Interviewer: Which surface of the target, shikimate kinase from Clostridia, does this nanobody cover?

Designer: In the model, it spans helices bearing charged and aromatic side chains, plus neighbouring loops. Structures and binding effects here are all computed, not measured.

Interviewer: The target sequence is: MRILLVGVSCVGKSTIGKLLAEKLGYKFFDFDFEVEKRMGEHISSIKNRTLSEHGYREEVKHILRDILSEHKDDIVIAMPPSGLFHNYYAIIKKHPDVLTIALKDKAKNIVERLTFYDDESKPIYNVVNEDNKHLYYEDVKKDIEYFGRTYNKAKMQFNLNGMNANDSADALIQVIKQYIEKHDLMKSTNDD

The starting binder, our first template, is: QVQLVESGGGLVQPGGSLRLSCVASGFIPFVESGNWFRQAPGKEREFVAGVYVPRNTTYYADSVKGRFTVSRDDAKNTVYLQMNSLKPEDTGVYYCKRSLKLNERDLWGQGTQVTVSS

Backbone model:
Amino acid sequence: MRILLVGVSCVGKSTIGKLLAEKLGYKFFDFDFEVEKRMGEHISSIKNRTLSEHGYREEVKHILRDILSEHKDDIVIAMPPSGLFHNYYAIIKKHPDVLTIALKDKAKNIVERLTFYDDESKPIYNVVNEDNKHLYYEDVKKDIEYFGRTYNKAKMQFNLNGMNANDSADALIQVIKQYIEKHDLMKSTNDD
Amino acid sequence: QVQLVESGGGLVQPGGSLRLSCVASGFIPFVESGNWFRQAPGKEREFVAGVYVPRNTTYYADSVKGRFTVSRDDAKNTVYLQMNSLKPEDTGVYYCKRSLKLNERDLWGQGTQVTVSS
């Protein structure tokens, strides 16, 4: 099985994807890491020399094609939030065996996963407080709307409902097994 | 409208230090990156240093590596550039660029002048 995860920033794609791959015995790819590794430069450097986010995705989309060409089975790929935008989706739809999964959660739960840093790159806490949390909720909701317009293209939707990453990975395994059983049953009804 | 305001530029002798600040005038919760660019007269704007927020990683142009340090303070909506061991070649207008996650927007500051001269 080849699995591709999308979702908004801080939904937990990379953490859940890594755990999912470990539990399945699959290889894990973080797409942004693969971009930097294969292109030999930082994403921000690539973005600073392209004219737009669309131009960036055009520049790096071949890396998704290469991963799918190199690995025909047993992978999990964590994509950026734009992972089903046309640049990438045009490649993905040529591989009908790839299971695309949109990870979803409530804005409240996503805001609780935000990480903040001071000028020494040390984690800081309580940046989100009673006075400002509505601004964070509003911004996360806009982020969900902006990227989420493409998530209906995913073959599967999965709501985390505030579960931690390990419980989310365990629940995903069960839903994936059910999907495989349903797909194989439909596929084998008229074949030998 | 959210605006970025750079400060901390000025005239300094070679070998000196400056600390630039880039402060947002309004709420910017989901910044994807904070970057510094510079432009000398008659030259193209060039990348200096940046921080990529999702992985909390920093990166530098070769010409400033080891001398400059980029950092951020998310509680203050601020990105910093600490510039040490300044050279005449570092002279230029320094711009802050912050990329927002929402609608994949970029914000630019107005720039602050840095002059390294005897």

Numbering is sequential along each chain, rather than by an antibody scheme. The first step pairs Phe30Trp with Asn35Ile in the binder's CDR1. Phe30 rests against target Leu114 and Val140, while Asn35 grazes target Ser44. Worth it?

Designer: Probably not; binding is predicted to fall sharply. No reliable pose emerges. The larger indole may crowd that hydrophobic patch, but either mutation could be responsible.

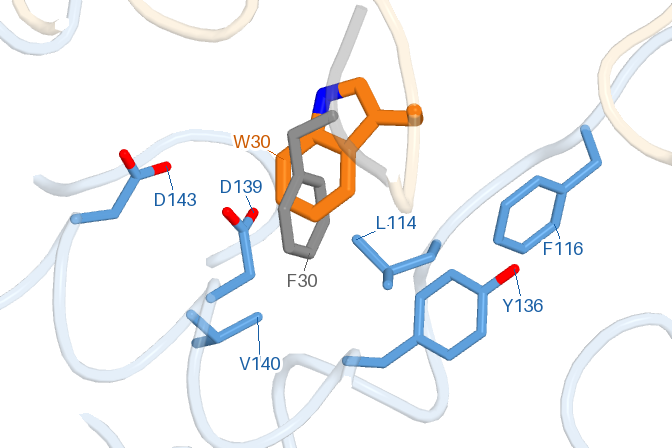
Phe30Trp near target Leu114 and Val140, with the old side chain gray, the new one orange and target residues blue. Throughout, dashed lines are the polar contacts of just the one model drawn; some don't hold up in repeat predictions, and the text doesn't count them.

Interviewer: Tyr52 in CDR2 hydrogen-bonds to target Asp32, and Leu102 in CDR3 contacts target Lys142. Say we engineer Tyr52His and Leu102Gly. Gain, loss or no real change?

Designer: A large predicted loss, with no dependable placement. Histidine may not reach the aspartate, and glycine has no side chain to pack.

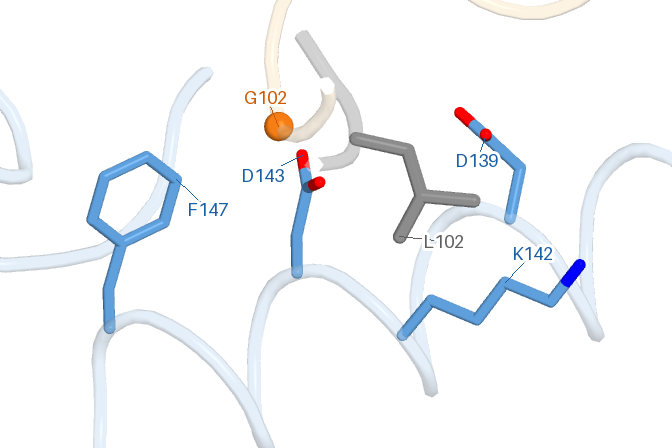
Leu102Gly near target Lys142 and Asp143.

Interviewer: Tyr59 in CDR2 lies against target His42. Would you expect Tyr59Leu to destabilise the complex?

Designer: Yes, it is likely destabilised. The pose becomes uncertain; perhaps branched leucine fits poorly beside the histidine.

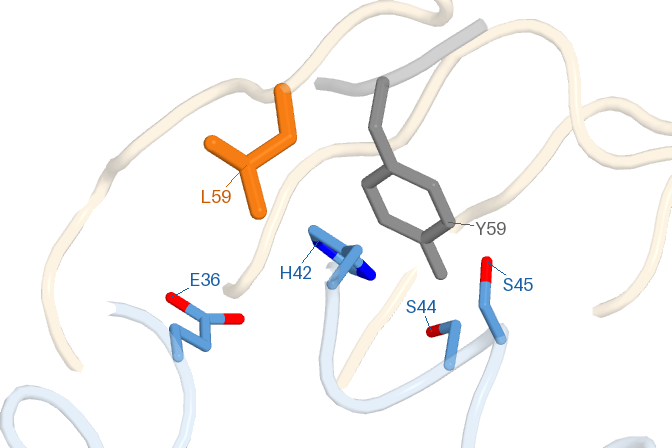
Tyr59Leu near target His42 and Ser44.

Interviewer: In CDR1, Phe27 covers target Leu135 and Tyr136, and Pro29 meets target Asp139. Do Phe27Ile and Pro29Ile make a weaker binder?

Designer: Yes, much weaker by prediction, with no settled pose. Losing both an aromatic face and proline's rigidity may unseat the loop.

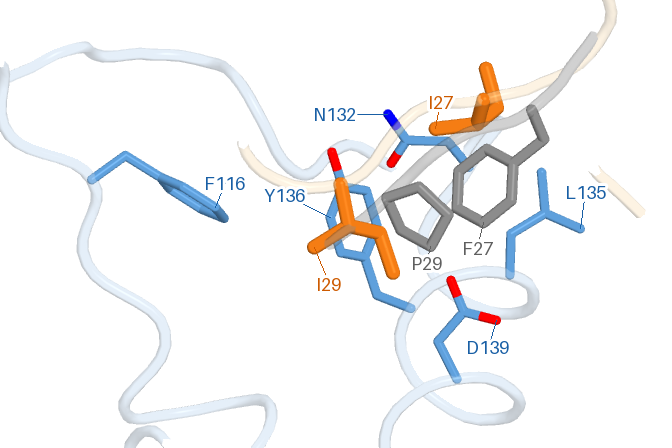
Phe27Ile and Pro29Ile near target Leu135, Tyr136 and Asp139.

Interviewer: CDR3's Glu104 salt-bridges target Arg57, hydrogen-bonds to Tyr146 and touches Phe147 and like-charged Glu53. Tell me if Glu104Asp compromises binding, alongside Pro29Ala by target Asp139.

Designer: Yes, predicted binding suffers, and the placement is unclear. Aspartate keeps the charge but may fall short of its partners; the missing proline could also matter.

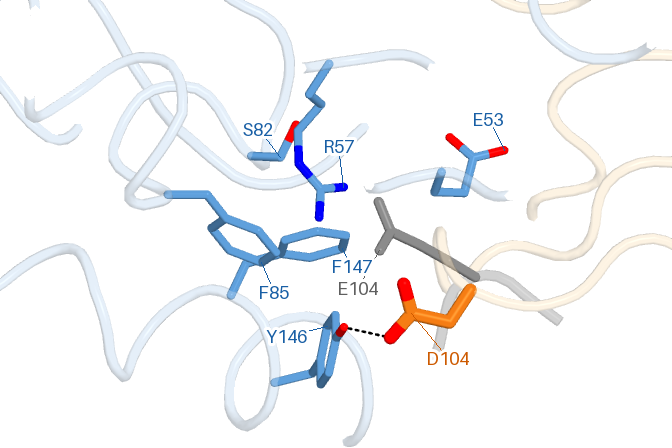
Glu104Asp near target Glu53, Arg57 and Tyr146.

Interviewer: Asn103 in CDR3 leans on target Tyr146. Is Asn103Met worth trying?

Designer: Probably not; binding is predicted to drop. Without a trustworthy pose, I can only suggest that a short polar side chain suits this spot better than a long hydrophobic one.

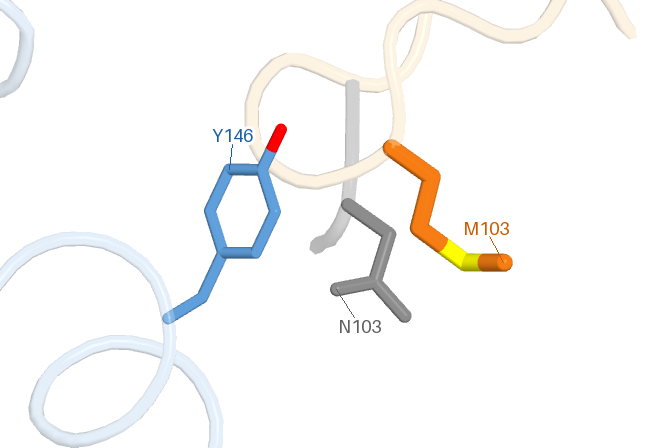
Asn103Met beside target Tyr146.

Interviewer: Say we combine Tyr59Ala, beside target His42, with Arg105Glu, at a CDR3 position lacking steady contact. Gain, loss or neither?

Designer: A predicted gain, giving a new template. Ala59 still touches His42, and Glu105 has no stable partner. Binder Phe30 picks up target Phe116, while several contacts disappear, including binder Arg55's salt bridge to target Glu36. The contacts don't explain the improvement.

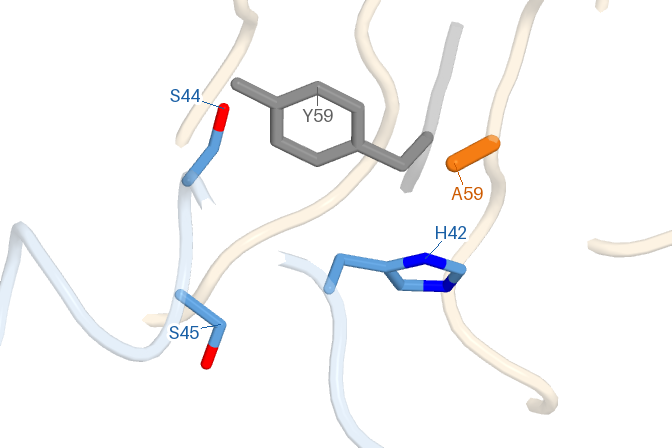
Tyr59Ala near target His42 and Ser44.

Interviewer: Leu102 now touches target Lys142, Asp143 and Tyr146. Would Leu102Gly destabilise the complex together with Phe27Thr, over target Leu135 and Tyr136?

Designer: Yes, probably severely. The model cannot place the binder reliably, plausibly because both loops give up hydrophobic packing. The template stays.

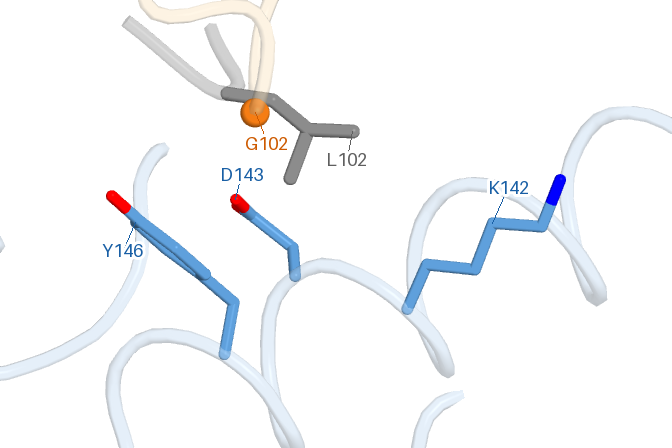
Leu102Gly near target Lys142, Asp143 and Tyr146.

Interviewer: Phe30 now contacts target Cys10, Leu114 and Phe116. CDR3's Lys101 salt-bridges target Asp139 and touches Asp143. Do Phe30Arg and Lys101Asn weaken the binder?

Designer: No, predicted binding is about unchanged, so neither is kept. Arg30 makes a backbone hydrogen bond with Asp139, and Asn101 hydrogen-bonds to Asp143, while binder Asn56 leaves target Tyr117. New polar contacts may offset the losses.

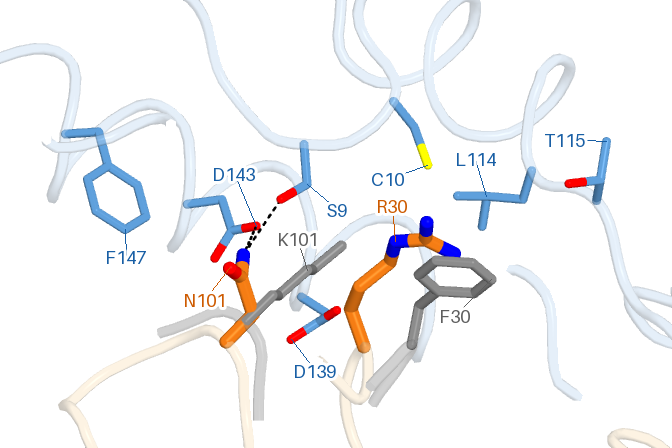
Phe30Arg and Lys101Asn near target Leu114, Asp139 and Asp143.

Interviewer: Asn56 in CDR2 sits against target Tyr117, and Leu102 against target Lys142, Asp143 and Tyr146. Tell me if Asn56His with Leu102Tyr compromises binding.

Designer: It doesn't; predicted binding strengthens, and both enter the template. His56 keeps Tyr117 and adds a hydrogen bond to target Ser121. Tyr102 hydrogen-bonds to Asp143 and lies against Tyr146 and Phe147. Binder Arg55 also regains its salt bridge. Polar rings seem suited to these mixed aromatic and polar patches, though their contributions can't be separated.

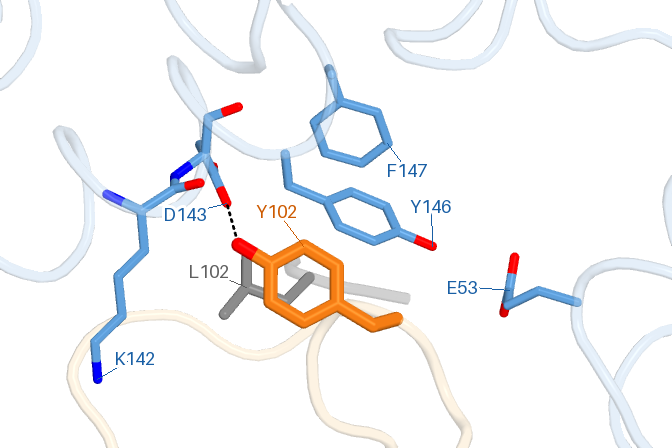
Leu102Tyr near target Asp143, Tyr146 and Phe147.

Interviewer: Ala59 touches target His42. Is restoring the ring with Ala59Tyr worth it?

Designer: Not for binding; no real change is expected, and alanine stays. Tyrosine contacts His42 and hydrogen-bonds to target Ser44 without evident benefit. That hints that Arg105Glu drove the earlier gain, although the template has since changed.

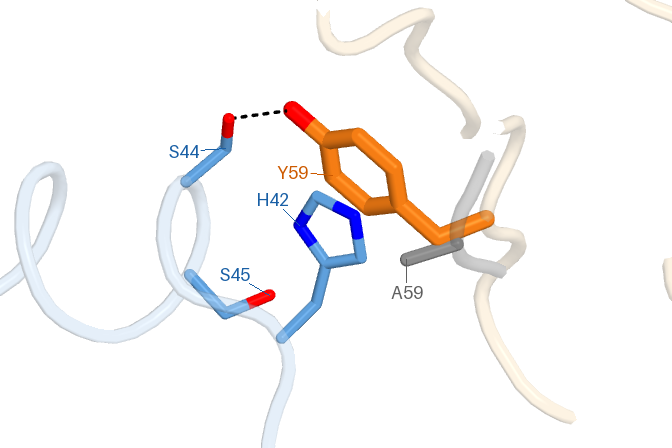
Ala59Tyr near target His42 and Ser44.

Interviewer: CDR1's Ser33 brushes target Ser44. CDR2's Arg55 lies on target Phe33 and salt-bridges Glu36. Say we introduce Ser33Arg and Arg55Glu. Gain, loss or neither?

Designer: A large computed loss, leaving the pose unresolved. Glutamate would face an acidic patch and probably be repelled, and arginine at 33 may be too bulky.

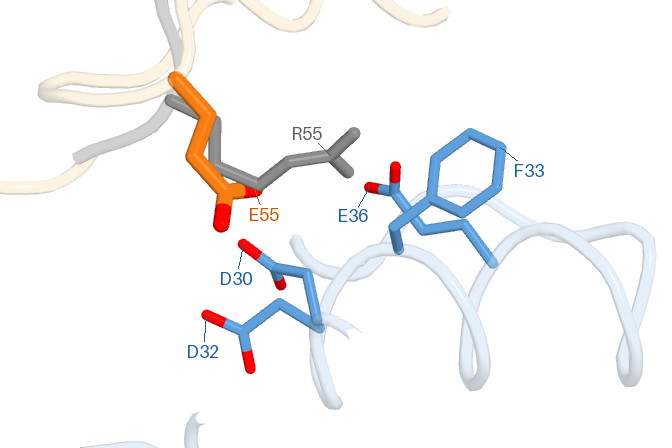
Arg55Glu near target Asp30, Asp32, Phe33 and Glu36.

Interviewer: Tyr52 hydrogen-bonds to target Asp32 and touches His42 and Ile43; Ala59 also meets His42. Would you expect Tyr52Pro and Ala59Val to destabilise the complex?

Designer: Yes, it is likely much less stable. Val59 retains His42, but Pro52 has no steady contact, and binder His56 loses target Ser121. Proline may both remove packing and distort CDR2.

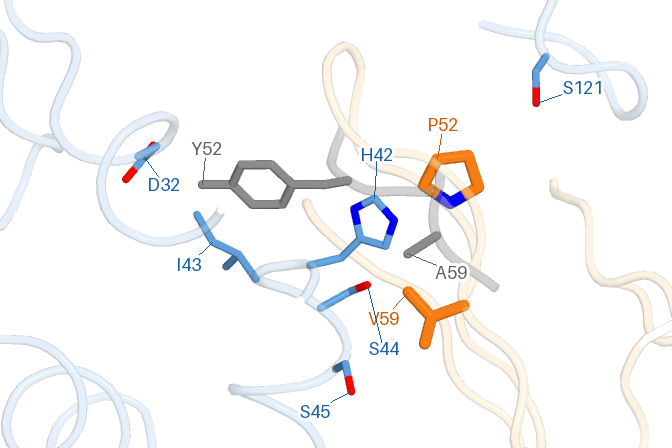
Tyr52Pro and Ala59Val near target Asp32, His42 and Ile43.

Interviewer: Pro29 now only skims target Asp139, as Ser33 does target Ser44. Do Pro29Leu and Ser33Gly make a weaker binder?

Designer: Yes, far weaker in the prediction, with no convincing pose. Such light contacts hardly explain it; added flexibility in CDR1 might.

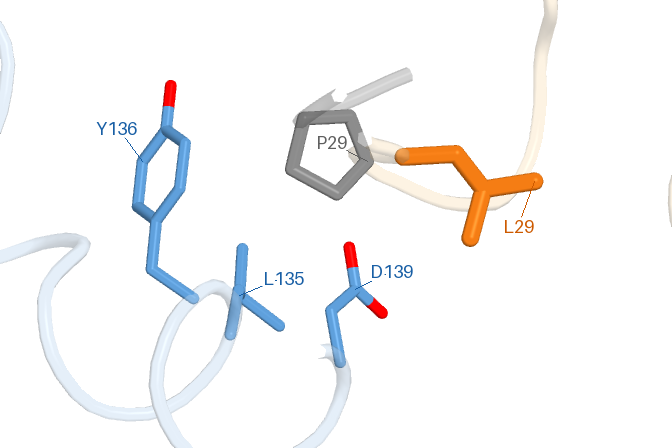
Pro29Leu near target Leu135, Tyr136 and Asp139.

Interviewer: Gly34 in CDR1 has no consistent target contact. Tell me if Gly34Lys compromises binding.

Designer: It doesn't; binding is predicted to improve, so it joins the template. Lys34 has no steady contact either. Binder Phe30 shifts from target Cys10 and Leu114 to Asp139 and Lys142, and binder Glu32 settles against target Lys47, while Tyr52 loses its hydrogen bond to target Asp32. The effect looks indirect, perhaps through loop shape.

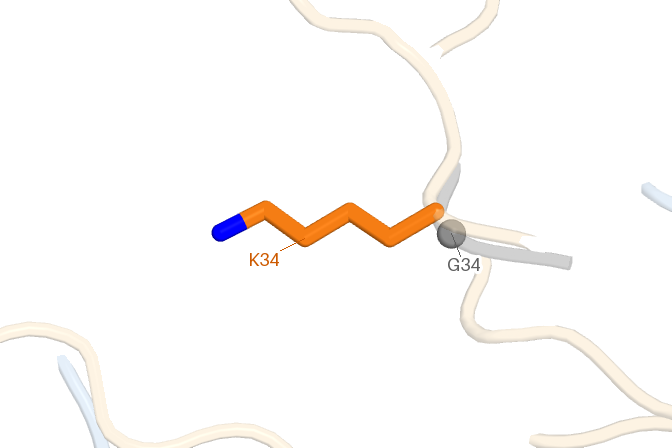
Gly34Lys, with no target residue close enough to draw.

Interviewer: Phe27 covers target Leu135, Tyr136 and Asp139. Phe30 touches Lys142 and Asp139, with a backbone hydrogen bond to the latter. Are Phe27Met and Phe30Tyr worth it?

Designer: Probably not; predicted binding falls steeply, and no clear pose remains. Flexible methionine may be a poor substitute for a flat ring, though the added hydroxyl could also interfere.

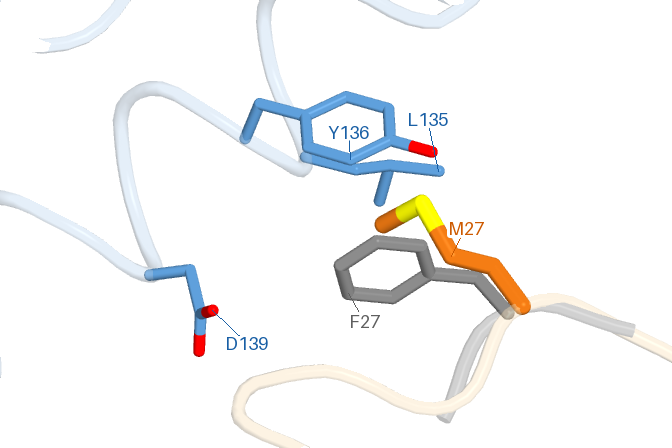
Phe27Met near target Leu135, Tyr136 and Asp139.

Interviewer: Say we make Phe27Ser at that same patch, plus Lys97Gln in CDR3, where lysine just reaches target Asn48. Gain, loss or neither?

Designer: A large expected loss, with the binder's position in doubt. Serine would leave the hydrophobic patch uncovered. Every Phe27 replacement fares badly, though always with a second mutation.

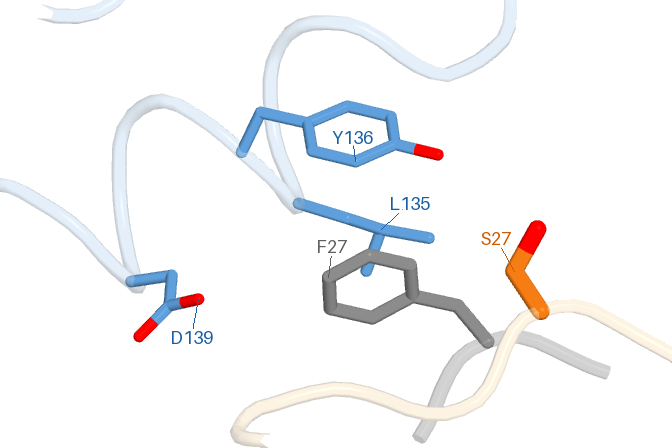
Phe27Ser near target Leu135, Tyr136 and Asp139.

Interviewer: Tyr102 hydrogen-bonds to target Asp143 and contacts Tyr146 and Phe147. Asn103 now hydrogen-bonds to target Glu53's backbone. Would Tyr102Leu and Asn103Ser destabilise the complex?

Designer: Yes, probably greatly, and no reliable pose appears. Leucine lacks the ring and hydroxyl, and serine may be too short to reach Glu53.

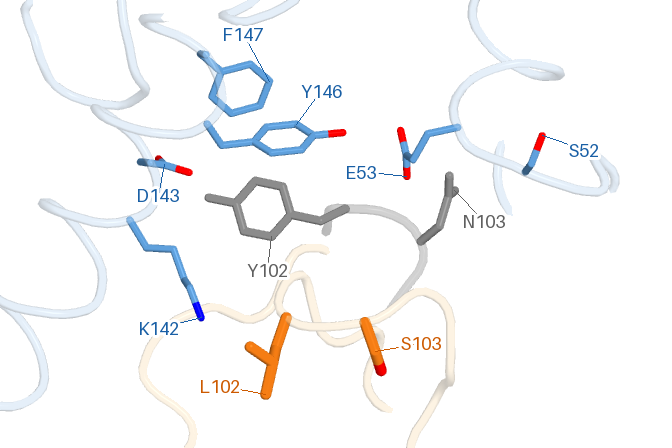
Tyr102Leu and Asn103Ser near target Glu53, Asp143, Tyr146 and Phe147.

Interviewer: Which design is best overall?

Designer: The template carrying Gly34Lys, Asn56His, Tyr59Ala, Leu102Tyr and Arg105Glu. It is predicted to bind far better than the start, with moderate confidence in the interface. Its sequence is: QVQLVESGGGLVQPGGSLRLSCVASGFIPFVESKNWFRQAPGKEREFVAGVYVPRHTTAYADSVKGRFTVSRDDAKNTVYLQMNSLKPEDTGVYYCKRSLKYNEEDLWGQGTQVTVSS

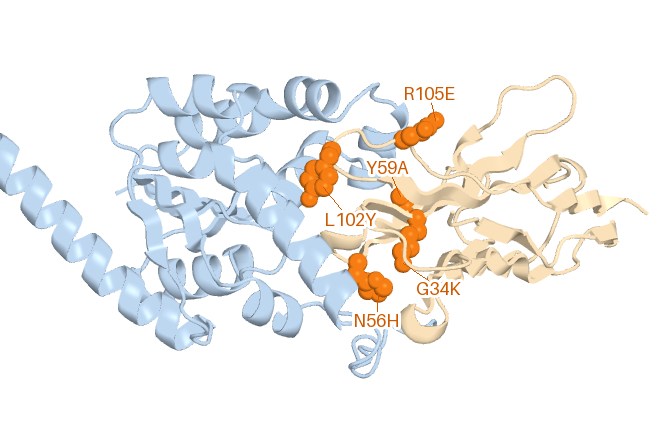
The final complex, with the target pale blue, the binder pale orange and the mutated side chains as orange spheres.

Interviewer: So what does this target want from a binder?

Designer: The predictions favor rings at its aromatic patches: binder Phe27 on target Leu135 and Tyr136, His56 by Tyr117 and Ser121, and Tyr102 by Asp143, Tyr146 and Phe147. Binder Tyr52 supplies packing against target Ile43 and Lys47.

They also favor complementary charges: binder Arg55 near target Asp30, Lys101 at Asp143, and Glu32 at Lys47. The framework contributes too, though no step tests it. Binder Arg19 salt-bridges target Asp119, and Arg72 and Asp74 make backbone hydrogen bonds with Asp119 and Tyr117.

Keep Pro29 and Asn103 in the binder, along with Lys34 and Glu105, which may help indirectly. Position 59 accepts alanine or tyrosine. The predictions disfavor leucine there, an acid at 55, and stripping the rings from 27, 52 or 102, although most of those warnings rest on paired mutations.